Shaping a minibinder for a DUF960 domain-containing protein

The binder covers a patch of strands, loops and a short helical stretch on a DUF960 domain-containing protein from Liquorilactobacillus. This surface mixes nonpolar side chains with charged and polar groups, and the 87-residue minibinder meets it with its second and fourth helices.

Target sequence: MNEINIFYTQKVKETVPRELQAVCWQLLNKRRRNNQVLALVQRFEFTIQSQQLFLKYEDKNYSKVFEIKNCKHLFKGTLWVIVQSTRATMVFPEEVNEEKSEDGIQ

Starting binder: SAEEERERLVEEVFEEMRRRGRVDEERAREYVRQALDELTVEQARRVLRLFRRRAERIARRGGMSAEEMEEALFRAFLQIMLRVLAQ

Co-folded model of the target and the binder:
């Protein structure tokens, strides 16, 4: 698997529980290790149903829902990971409308 | 069809990049195709319009090597595409 540099915005760092960030990266990397071709935009949607945490992970050619068990933090929201050749950047979708991402969507 | 129109738009964005910079043609087309595949045709048309204006502004700045120009064009294209996608 080719090495890829991981980036995320300050807002992601401050807002998303670290454990849930790690789950997103683990799922993405599992697909890379299985030689799946990832689309440019990877979407991670966290929802809460009956006090249980669910994660929908999808791109244009992939969609799967996971139940996240034993997580100490509930979180609701959507994250994108923008996958480029040597870097992947985790952002909130609304951050792409801001002038200049300091954490380098390049 | 929508697929045919999207492919035409891919070619138009690619040609804008090639006209202004030295790009690897096959890599650039695939990159643009990958990005525009995220969009509806209407969104892709908007991306093309915005990118043409931004590419012209970048070119007017001057003082860039061919490699710097290519990087600036790809970066501008990605930012515009993501902004349109997020709307």
């Amino acid at each position: 698997m080719n090495e890829i540099n991981i980036f995320y915005t300050q807002k992601v760092k401050e807002t998303v529980p670290r454990e849930l960030q790690a789950v997103c990266w683990q799922l993405l990397n599992k697909r890379r290790r299985n030689n799946q071709v990832l689309a440019l935009v990877q979407r991670f949607e966290f929802t809460i149903q009956s006090q249980q945490l669910f994660l929908k992970y999808e791109d244009k050619n992939y969609s799967k829902v996971f139940e996240i068990k034993n997580c100490k933090h509930l979180f609701k929201g959507t994250l994108w990971v923008i996958v480029q050749s040597t870097r992947a950047t985790m952002v909130f979708p609304e951050e792409v409308n801001e002038e200049k991402s300091e954490d380098g969507i390049q | 069809s929508a697929e045919e129109e999207r492919e035409r738009l891919v070619e138009e964005v690619f040609e804008e990049m090639r006209r202004r910079g030295r790009v690897d043609e096959e890599r650039a087309r695939e990159y643009v195709r990958q990005a525009l595949d995220e969009l509806t045709v209407e969104q892709a048309r908007r991306v093309l319009r915005l990118f043409r204006r931004r590419a012209e502004r970048i070119a007017r700045r001057g003082g860039m090597s061919a490699e710097e120009m290519e990087e600036a064009l790809f970066r501008a294209f990605l930012q515009i595409m993501l902004r349109v996608l997020a709307q």

All structures and binding outcomes here are computed, and none has been checked by experiment. Each variant is made from the best design so far, called the template, and compared with it. Residues belong to the binder unless marked as the target's.

Q: Is the variant with glutamate 25 to arginine, tyrosine 31 to leucine and glutamine 34 to leucine predicted to bind more strongly or weakly than the template?

A: More weakly. Gln34 rests against target Leu40, whereas Leu34 only grazes it, despite being more hydrophobic. Position 31 loses a faint contact with target Gln84, and position 25 has no lasting contact either way.

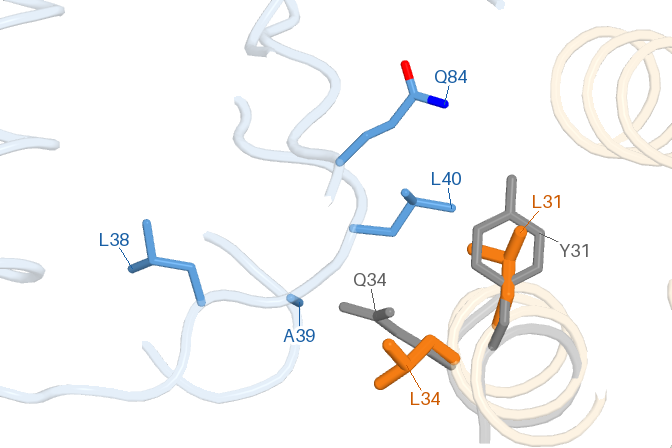
Glutamine 34 and tyrosine 31 to leucine near target Leu40 and Gln84, with old side chains gray, new ones orange and target residues blue. In every panel, a dashed line is a polar contact in that particular model; the text counts only contacts that most of the models share.

Q: Does the variant with aspartate 37 to tyrosine and methionine 81 to leucine bind less well in the model?

A: Yes, far less well. Position 37 trades its backbone hydrogen bond to target Lys60 for packing there and a bond to target Asn61. The shorter Leu81 scarcely reaches target Leu40, and both Glu38 and Leu85 lose hold of target Val41. These losses probably outweigh the new contacts.

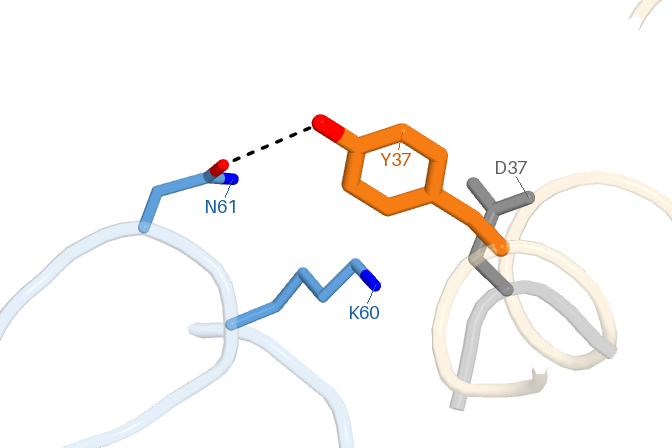
Aspartate 37 to tyrosine, beside target Lys60 and Asn61.

Q: With glutamate 30 to arginine, valine 32 to leucine and arginine 75 to alanine, would predicted binding suffer?

A: Yes, it would. Arg75 lies against target Gln106, which alanine seems too short to reach. Positions 30 and 32 make no steady contact before or after, though they could contribute indirectly.

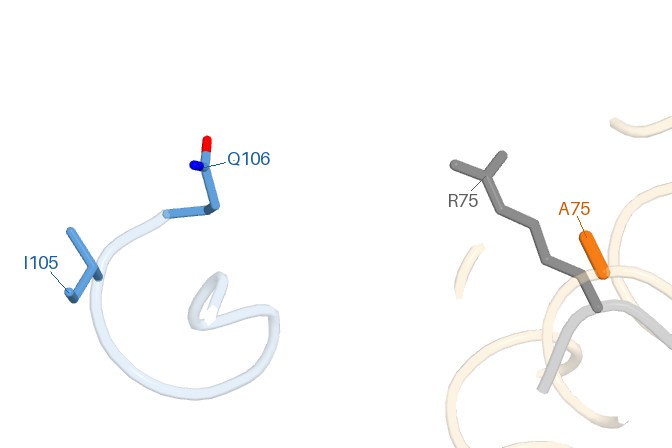
Arginine 75 to alanine, near target Ile105 and Gln106.

Q: Do glutamine 79 to isoleucine and leucine 82 to methionine give a stronger or weaker predicted binder?

A: Much weaker, with no reliable placement on the target. In the template, Gln79 hydrogen-bonds to the backbone of target Ile105, and Leu82 nestles against target Ile82 and Val96. An isoleucine side chain cannot make that bond, and flexible methionine may fit less snugly, so either mutation could be responsible.

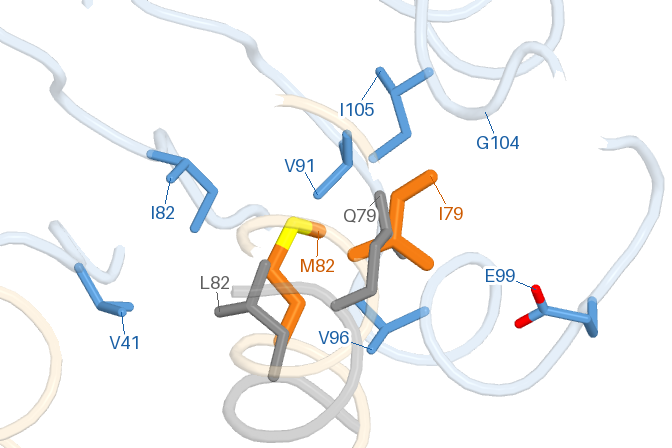
Leucine 82 to methionine and glutamine 79 to isoleucine, with target Ile82, Val96 and Ile105.

Q: Is the variant with tyrosine 31 to threonine and arginine 75 to glutamine expected to bind less well?

A: Yes, by a wide margin. Position 75 gives up target Gln106 and merely brushes target Gln84, which position 31 no longer touches. These modest changes do not fully explain so large a drop.

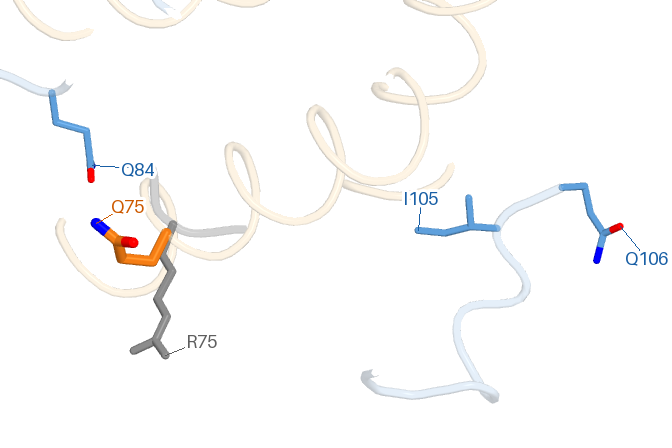
Arginine 75 to glutamine, among target Gln84, Ile105 and Gln106.

Q: Would modelled binding suffer from arginine 29 to lysine, glutamine 34 to arginine and alanine 35 to isoleucine?

A: No, it would improve, and this variant becomes the template. Arg34 keeps the contact with target Leu40 and adds hydrogen bonds to the backbone of target Leu38 and Val83. Arginine's length and multiple donors suit exposed carbonyl oxygens, making it the likeliest contributor, though it is not tested alone. Position 29 still has no steady contact, and position 35 still only skims target Leu40.

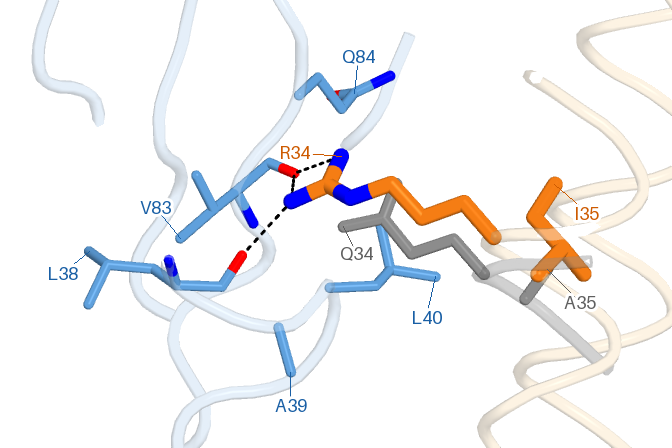
Glutamine 34 to arginine and alanine 35 to isoleucine, with target Leu38, Leu40 and Val83.

Q: Is predicted binding stronger or weaker with arginine 83 to methionine and alanine 86 to isoleucine?

A: Weaker. Ile86 keeps alanine's contact with target Trp80 and adds target Pro93 and Val96, but Met83 retains little of arginine's packing against target Asn97. Glu38 loses its bond to the backbone of target Val41, and Leu85 also leaves that residue. Extra bulk at the helix end may shift the binder.

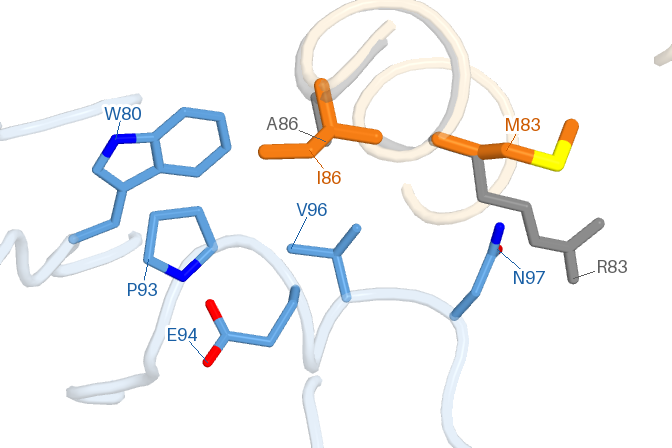
Alanine 86 to isoleucine and arginine 83 to methionine, with target Trp80, Pro93, Val96 and Asn97.

Q: Does the alanine 86 to asparagine variant bind less well in the prediction?

A: Yes, far less well. The binder sits differently, with Asn86 hydrogen-bonding to target Asn29 instead of lying against target Trp80. The spot beside that indole ring apparently suits a small nonpolar group better than an amide.

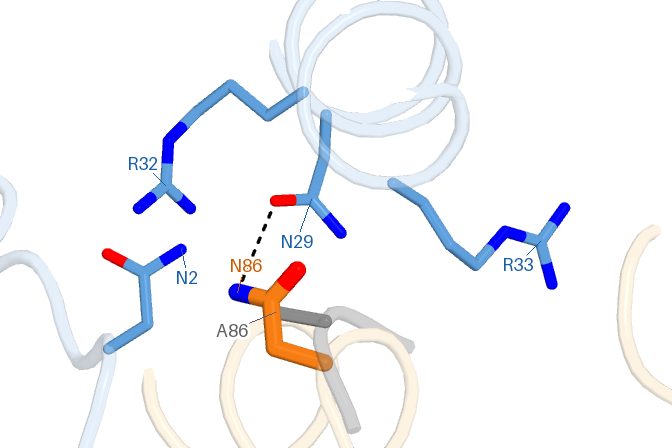
Alanine 86 to asparagine near target Asn29, Arg32 and Arg33, with the old binder overlaid on the new placement.

Q: If the mutation glycine 21 to alanine were made, would computed binding suffer?

A: No, it would improve, and Ala21 joins the template. Neither residue makes a lasting target contact, so contacts do not explain the gain. Alanine allows fewer backbone conformations than glycine and may steady this loop.

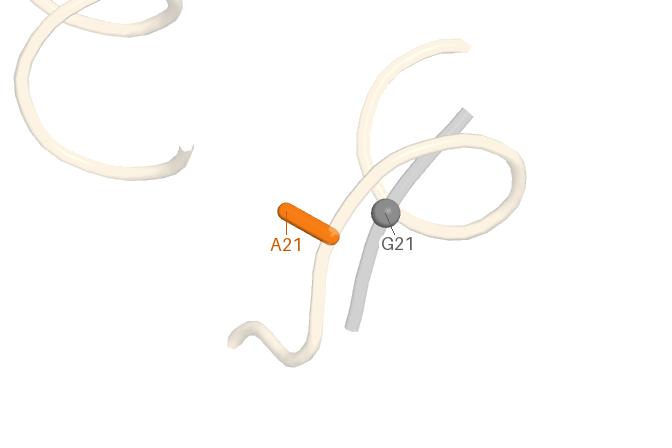
Glycine 21 to alanine, with no target residue near enough to show.

Q: Is the variant with leucine 78 to glycine and methionine 81 to serine a stronger or weaker binder in the model?

A: Far weaker, and its position on the target becomes uncertain. In the template, Leu78 leans on target Gln84 and Met81 on target Leu40. The mutations strip away nonpolar surface, and glycine may also loosen the fourth helix.

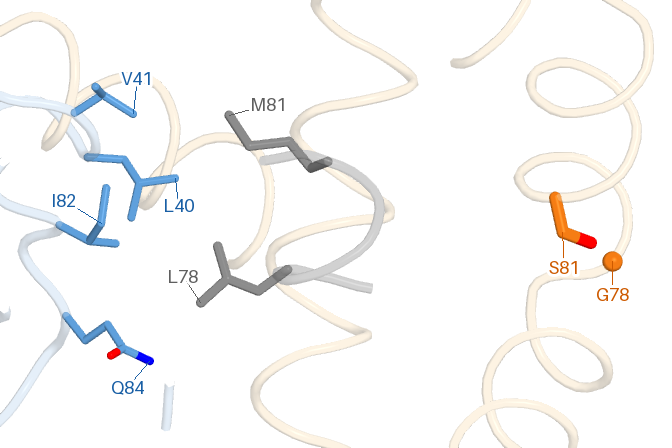
Leucine 78 to glycine and methionine 81 to serine, overlaid on the earlier placement beside target Leu40 and Gln84.

Q: With glutamate 12 to alanine, aspartate 37 to serine and arginine 75 to alanine, is the variant predicted to bind less well?

A: Yes, less well. Ser37 hydrogen-bonds through backbone and side chain to target Lys60, which Asp37 hardly touches in this template. However, Ala75 loses target Gln106 and Glu38 loses its bond to the backbone of target Val41, which plausibly costs more. Position 12 stays out of steady contact.

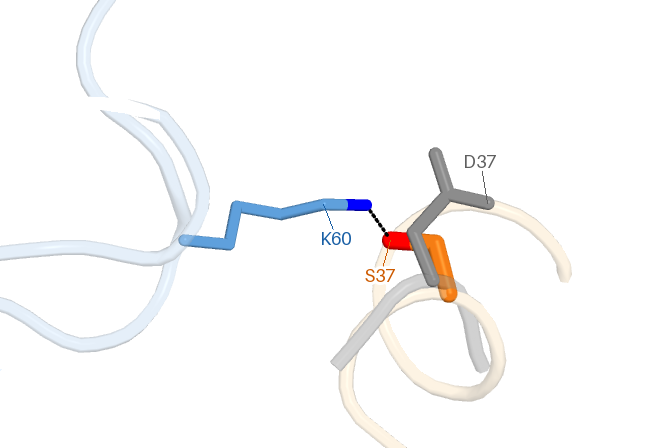
Aspartate 37 to serine, beside target Lys60.

Q: Would predicted binding suffer from leucine 85 to methionine?

A: Yes, severely. Both side chains contact target Val41 and Trp80, yet with methionine the bond from Glu38 to the backbone of target Val41 disappears. Leucine's branched shape may set the spacing that this bond needs.

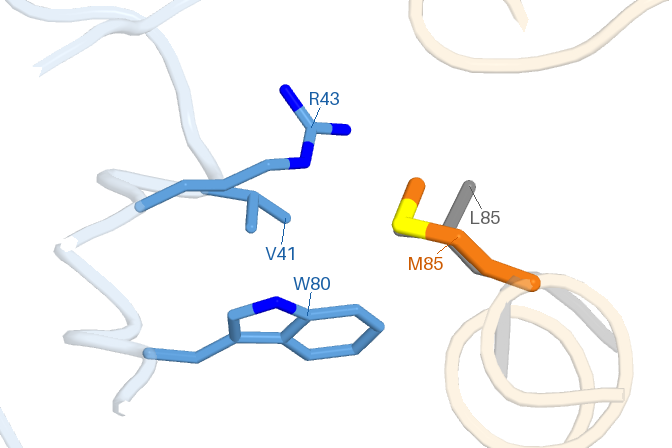
Leucine 85 to methionine, with target Val41, Arg43 and Trp80.

Q: Do tyrosine 31 to glutamine and isoleucine 35 to alanine make modelled binding stronger or weaker?

A: Stronger, and both pass into the template. Position 31 has no steady contact before or after. Ile35 has settled against target Leu40, which the restored alanine only grazes, but Arg34 gains a hydrogen bond to the backbone of target Ala39. Smaller neighbors may give the arginine room to seat itself.

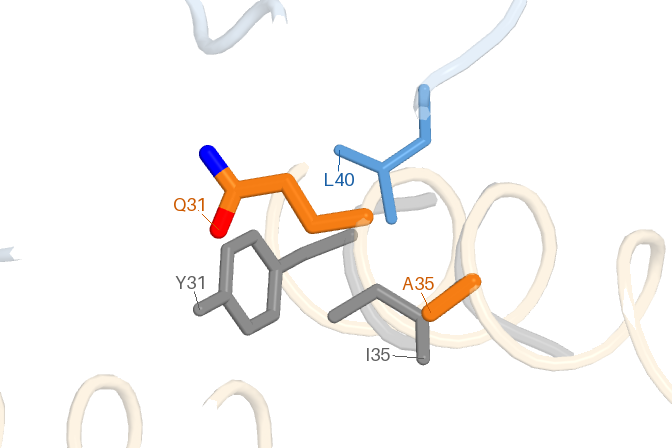
Isoleucine 35 to alanine and tyrosine 31 to glutamine, with target Leu40.

Q: Is the arginine 83 to alanine variant expected to bind less well?

A: No, about as well, and the template keeps Arg83. Alanine gives up a bond to the backbone of target Val96 and most contact with target Asn97, while Leu78 loses target Ile105. These contacts appear to add little. This hints that isoleucine 86 is the costlier half of its earlier pairing with methionine 83.

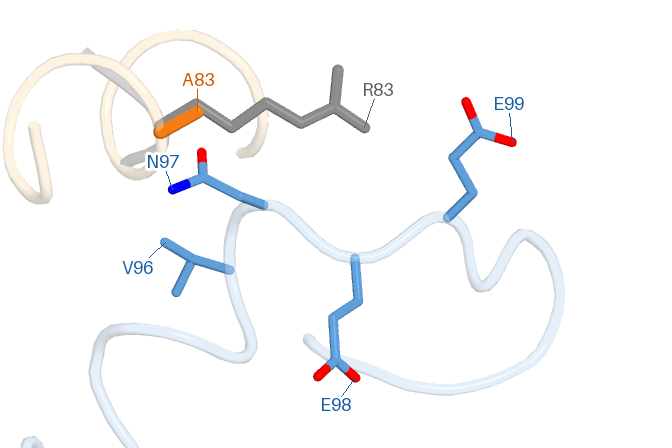
Arginine 83 to alanine, near target Val96 and Asn97.

Q: With glutamate 38 to glutamine and leucine 82 to glutamate, would computed binding suffer?

A: Yes, greatly, and no dependable bound arrangement emerges. In the template, Glu38 hydrogen-bonds to the backbone of target Leu40 and Val41, and Leu82 sits among target Ile82, Val96 and Ile105. Glutamine is a weaker acceptor than a carboxylate, and Glu82 would put charge into an oily patch. Either could disrupt the interface.

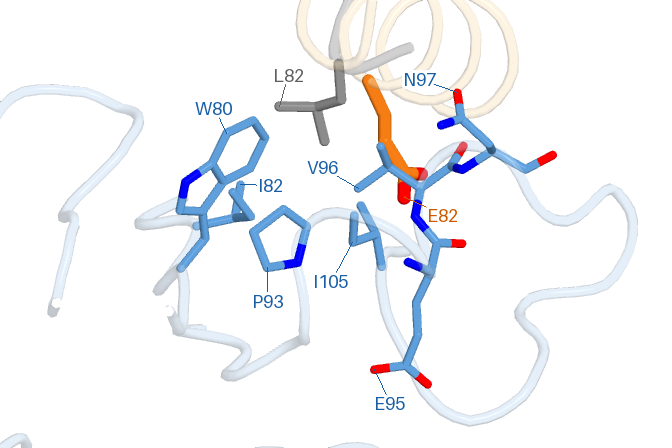
Leucine 82 to glutamate, overlaid on the earlier placement among target Ile82, Val96 and Ile105.

Q: Is the variant with arginine 34 to phenylalanine and aspartate 37 to glutamine a stronger or weaker predicted binder?

A: Much weaker. Phe34 lies against target Ala39 and Leu40 but cannot reproduce arginine's bonds to the backbone of target Leu38, Ala39 and Val83, which is probably the main loss. Gln37 contacts target Lys60 as aspartate does, while Arg75 slips off target Gln106.

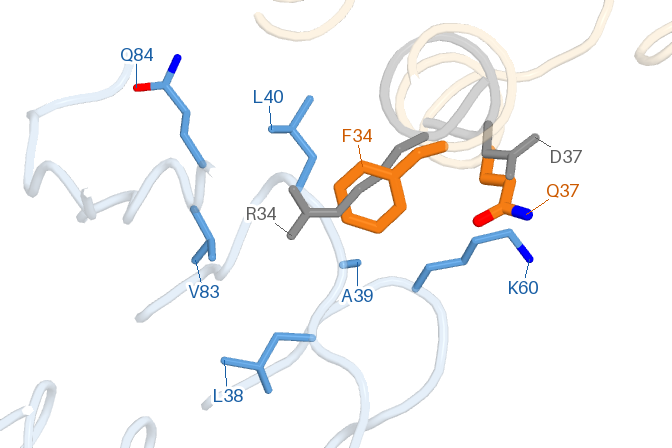
Arginine 34 to phenylalanine and aspartate 37 to glutamine, with target Leu38, Ala39, Leu40, Lys60 and Val83.

Q: Does the variant with alanine 35 to leucine, leucine 78 to methionine and leucine 82 to phenylalanine bind less well in the model?

A: Yes, far less well, and it cannot be placed with confidence. In the template, Ala35 brushes target Leu40, Leu78 fits against target Leu40, Gln84 and Ile105, and Leu82 fills the adjoining nonpolar patch. All the replacements are hydrophobic, so size or shape is the likely problem.

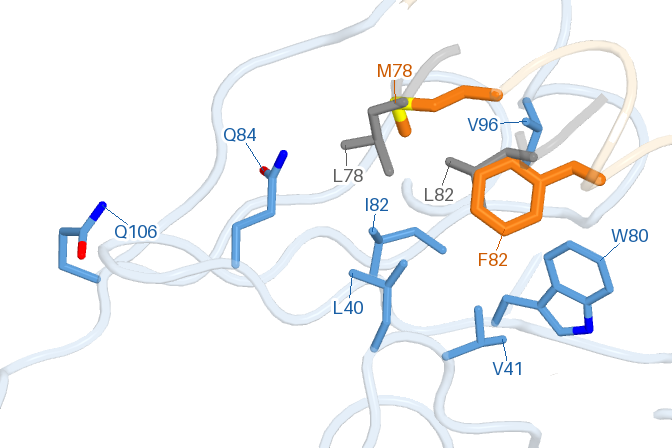
Leucine 82 to phenylalanine and leucine 78 to methionine, with target Leu40, Ile82, Gln84 and Val96.

Q: Would leucine 85 to tryptophan and alanine 86 to isoleucine make predicted binding suffer?

A: Yes, badly. Both positions keep their partners, and Ile86 adds target Val96. Gln31 also bonds to target Ser85, and Leu78 reaches target Ile82. But Arg34 comes off target Leu40, and Glu38 loses both its bond and its packing with target Val41, suggesting that the added bulk levers the second helix out of place.

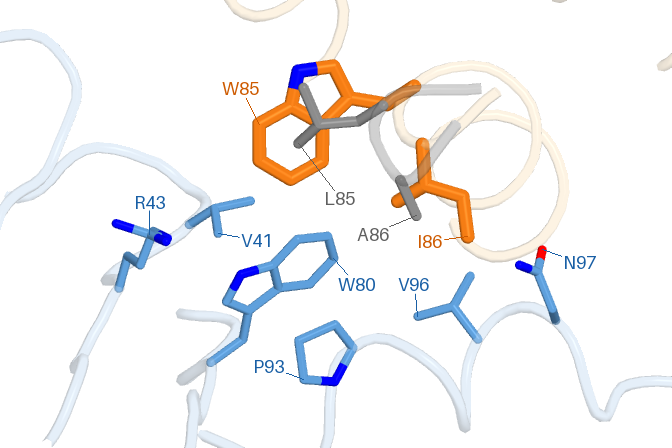
Alanine 86 to isoleucine and leucine 85 to tryptophan, with target Val41, Trp80 and Val96.

Q: Is computed binding stronger or weaker with alanine 2 to phenylalanine and glutamate 38 to aspartate?

A: Far weaker. Asp38 keeps the charge but is one carbon shorter, and the bonds to the backbone of target Leu40 and Val41 vanish. Arg75 loses target Gln106, while the backbone of Asp37 gains a bond to target Lys60. Position 2 has no steady contact either way, so lost reach at 38 is the likelier cause.

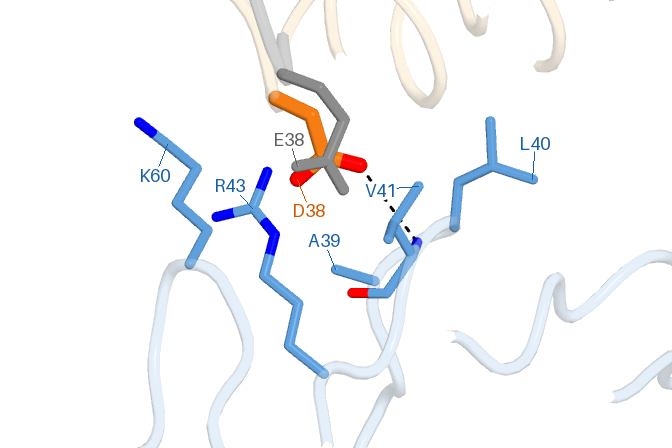
Glutamate 38 to aspartate, with target Ala39, Leu40, Val41 and Lys60.

The best design carries glycine 21 to alanine, arginine 29 to lysine, tyrosine 31 to glutamine and glutamine 34 to arginine. It is predicted to bind far better than the start, with a confidently modelled interface.

Final binder: SAEEERERLVEEVFEEMRRRARVDEERAKEQVRRALDELTVEQARRVLRLFRRRAERIARRGGMSAEEMEEALFRAFLQIMLRVLAQ

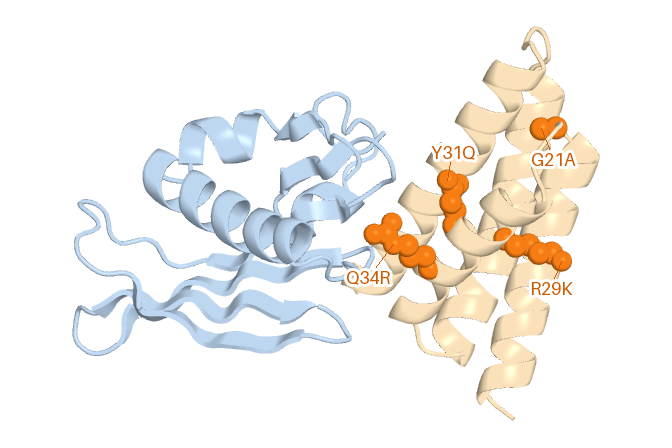
The final complex, with the target pale blue, the binder pale orange and side chains that differ from the start as orange spheres.

On the second helix, the predictions favor long polar side chains that reach the target's backbone: arginine at 34 for target Leu38, Ala39 and Val83, and glutamate at 38 for target Leu40 and Val41. Loss of the bond to target Val41 recurs among the poorer variants. Gln31 and Ala35 are favored as a pair, and so is Ala21 alone in the loop.

On the fourth helix, they favor closely fitted nonpolar residues: Leu78 and Met81 over target Leu40, Leu82 against target Ile82, Val96 and Ile105, and Leu85 and a small Ala86 beside target Trp80. Arg75 seems worth keeping for target Gln106, although it is never changed alone, whereas position 83 tolerates alanine. The predictions argue against shortening position 38, removing the donors at 34, or bringing polarity, extra bulk or even a modest change of shape to the nonpolar face.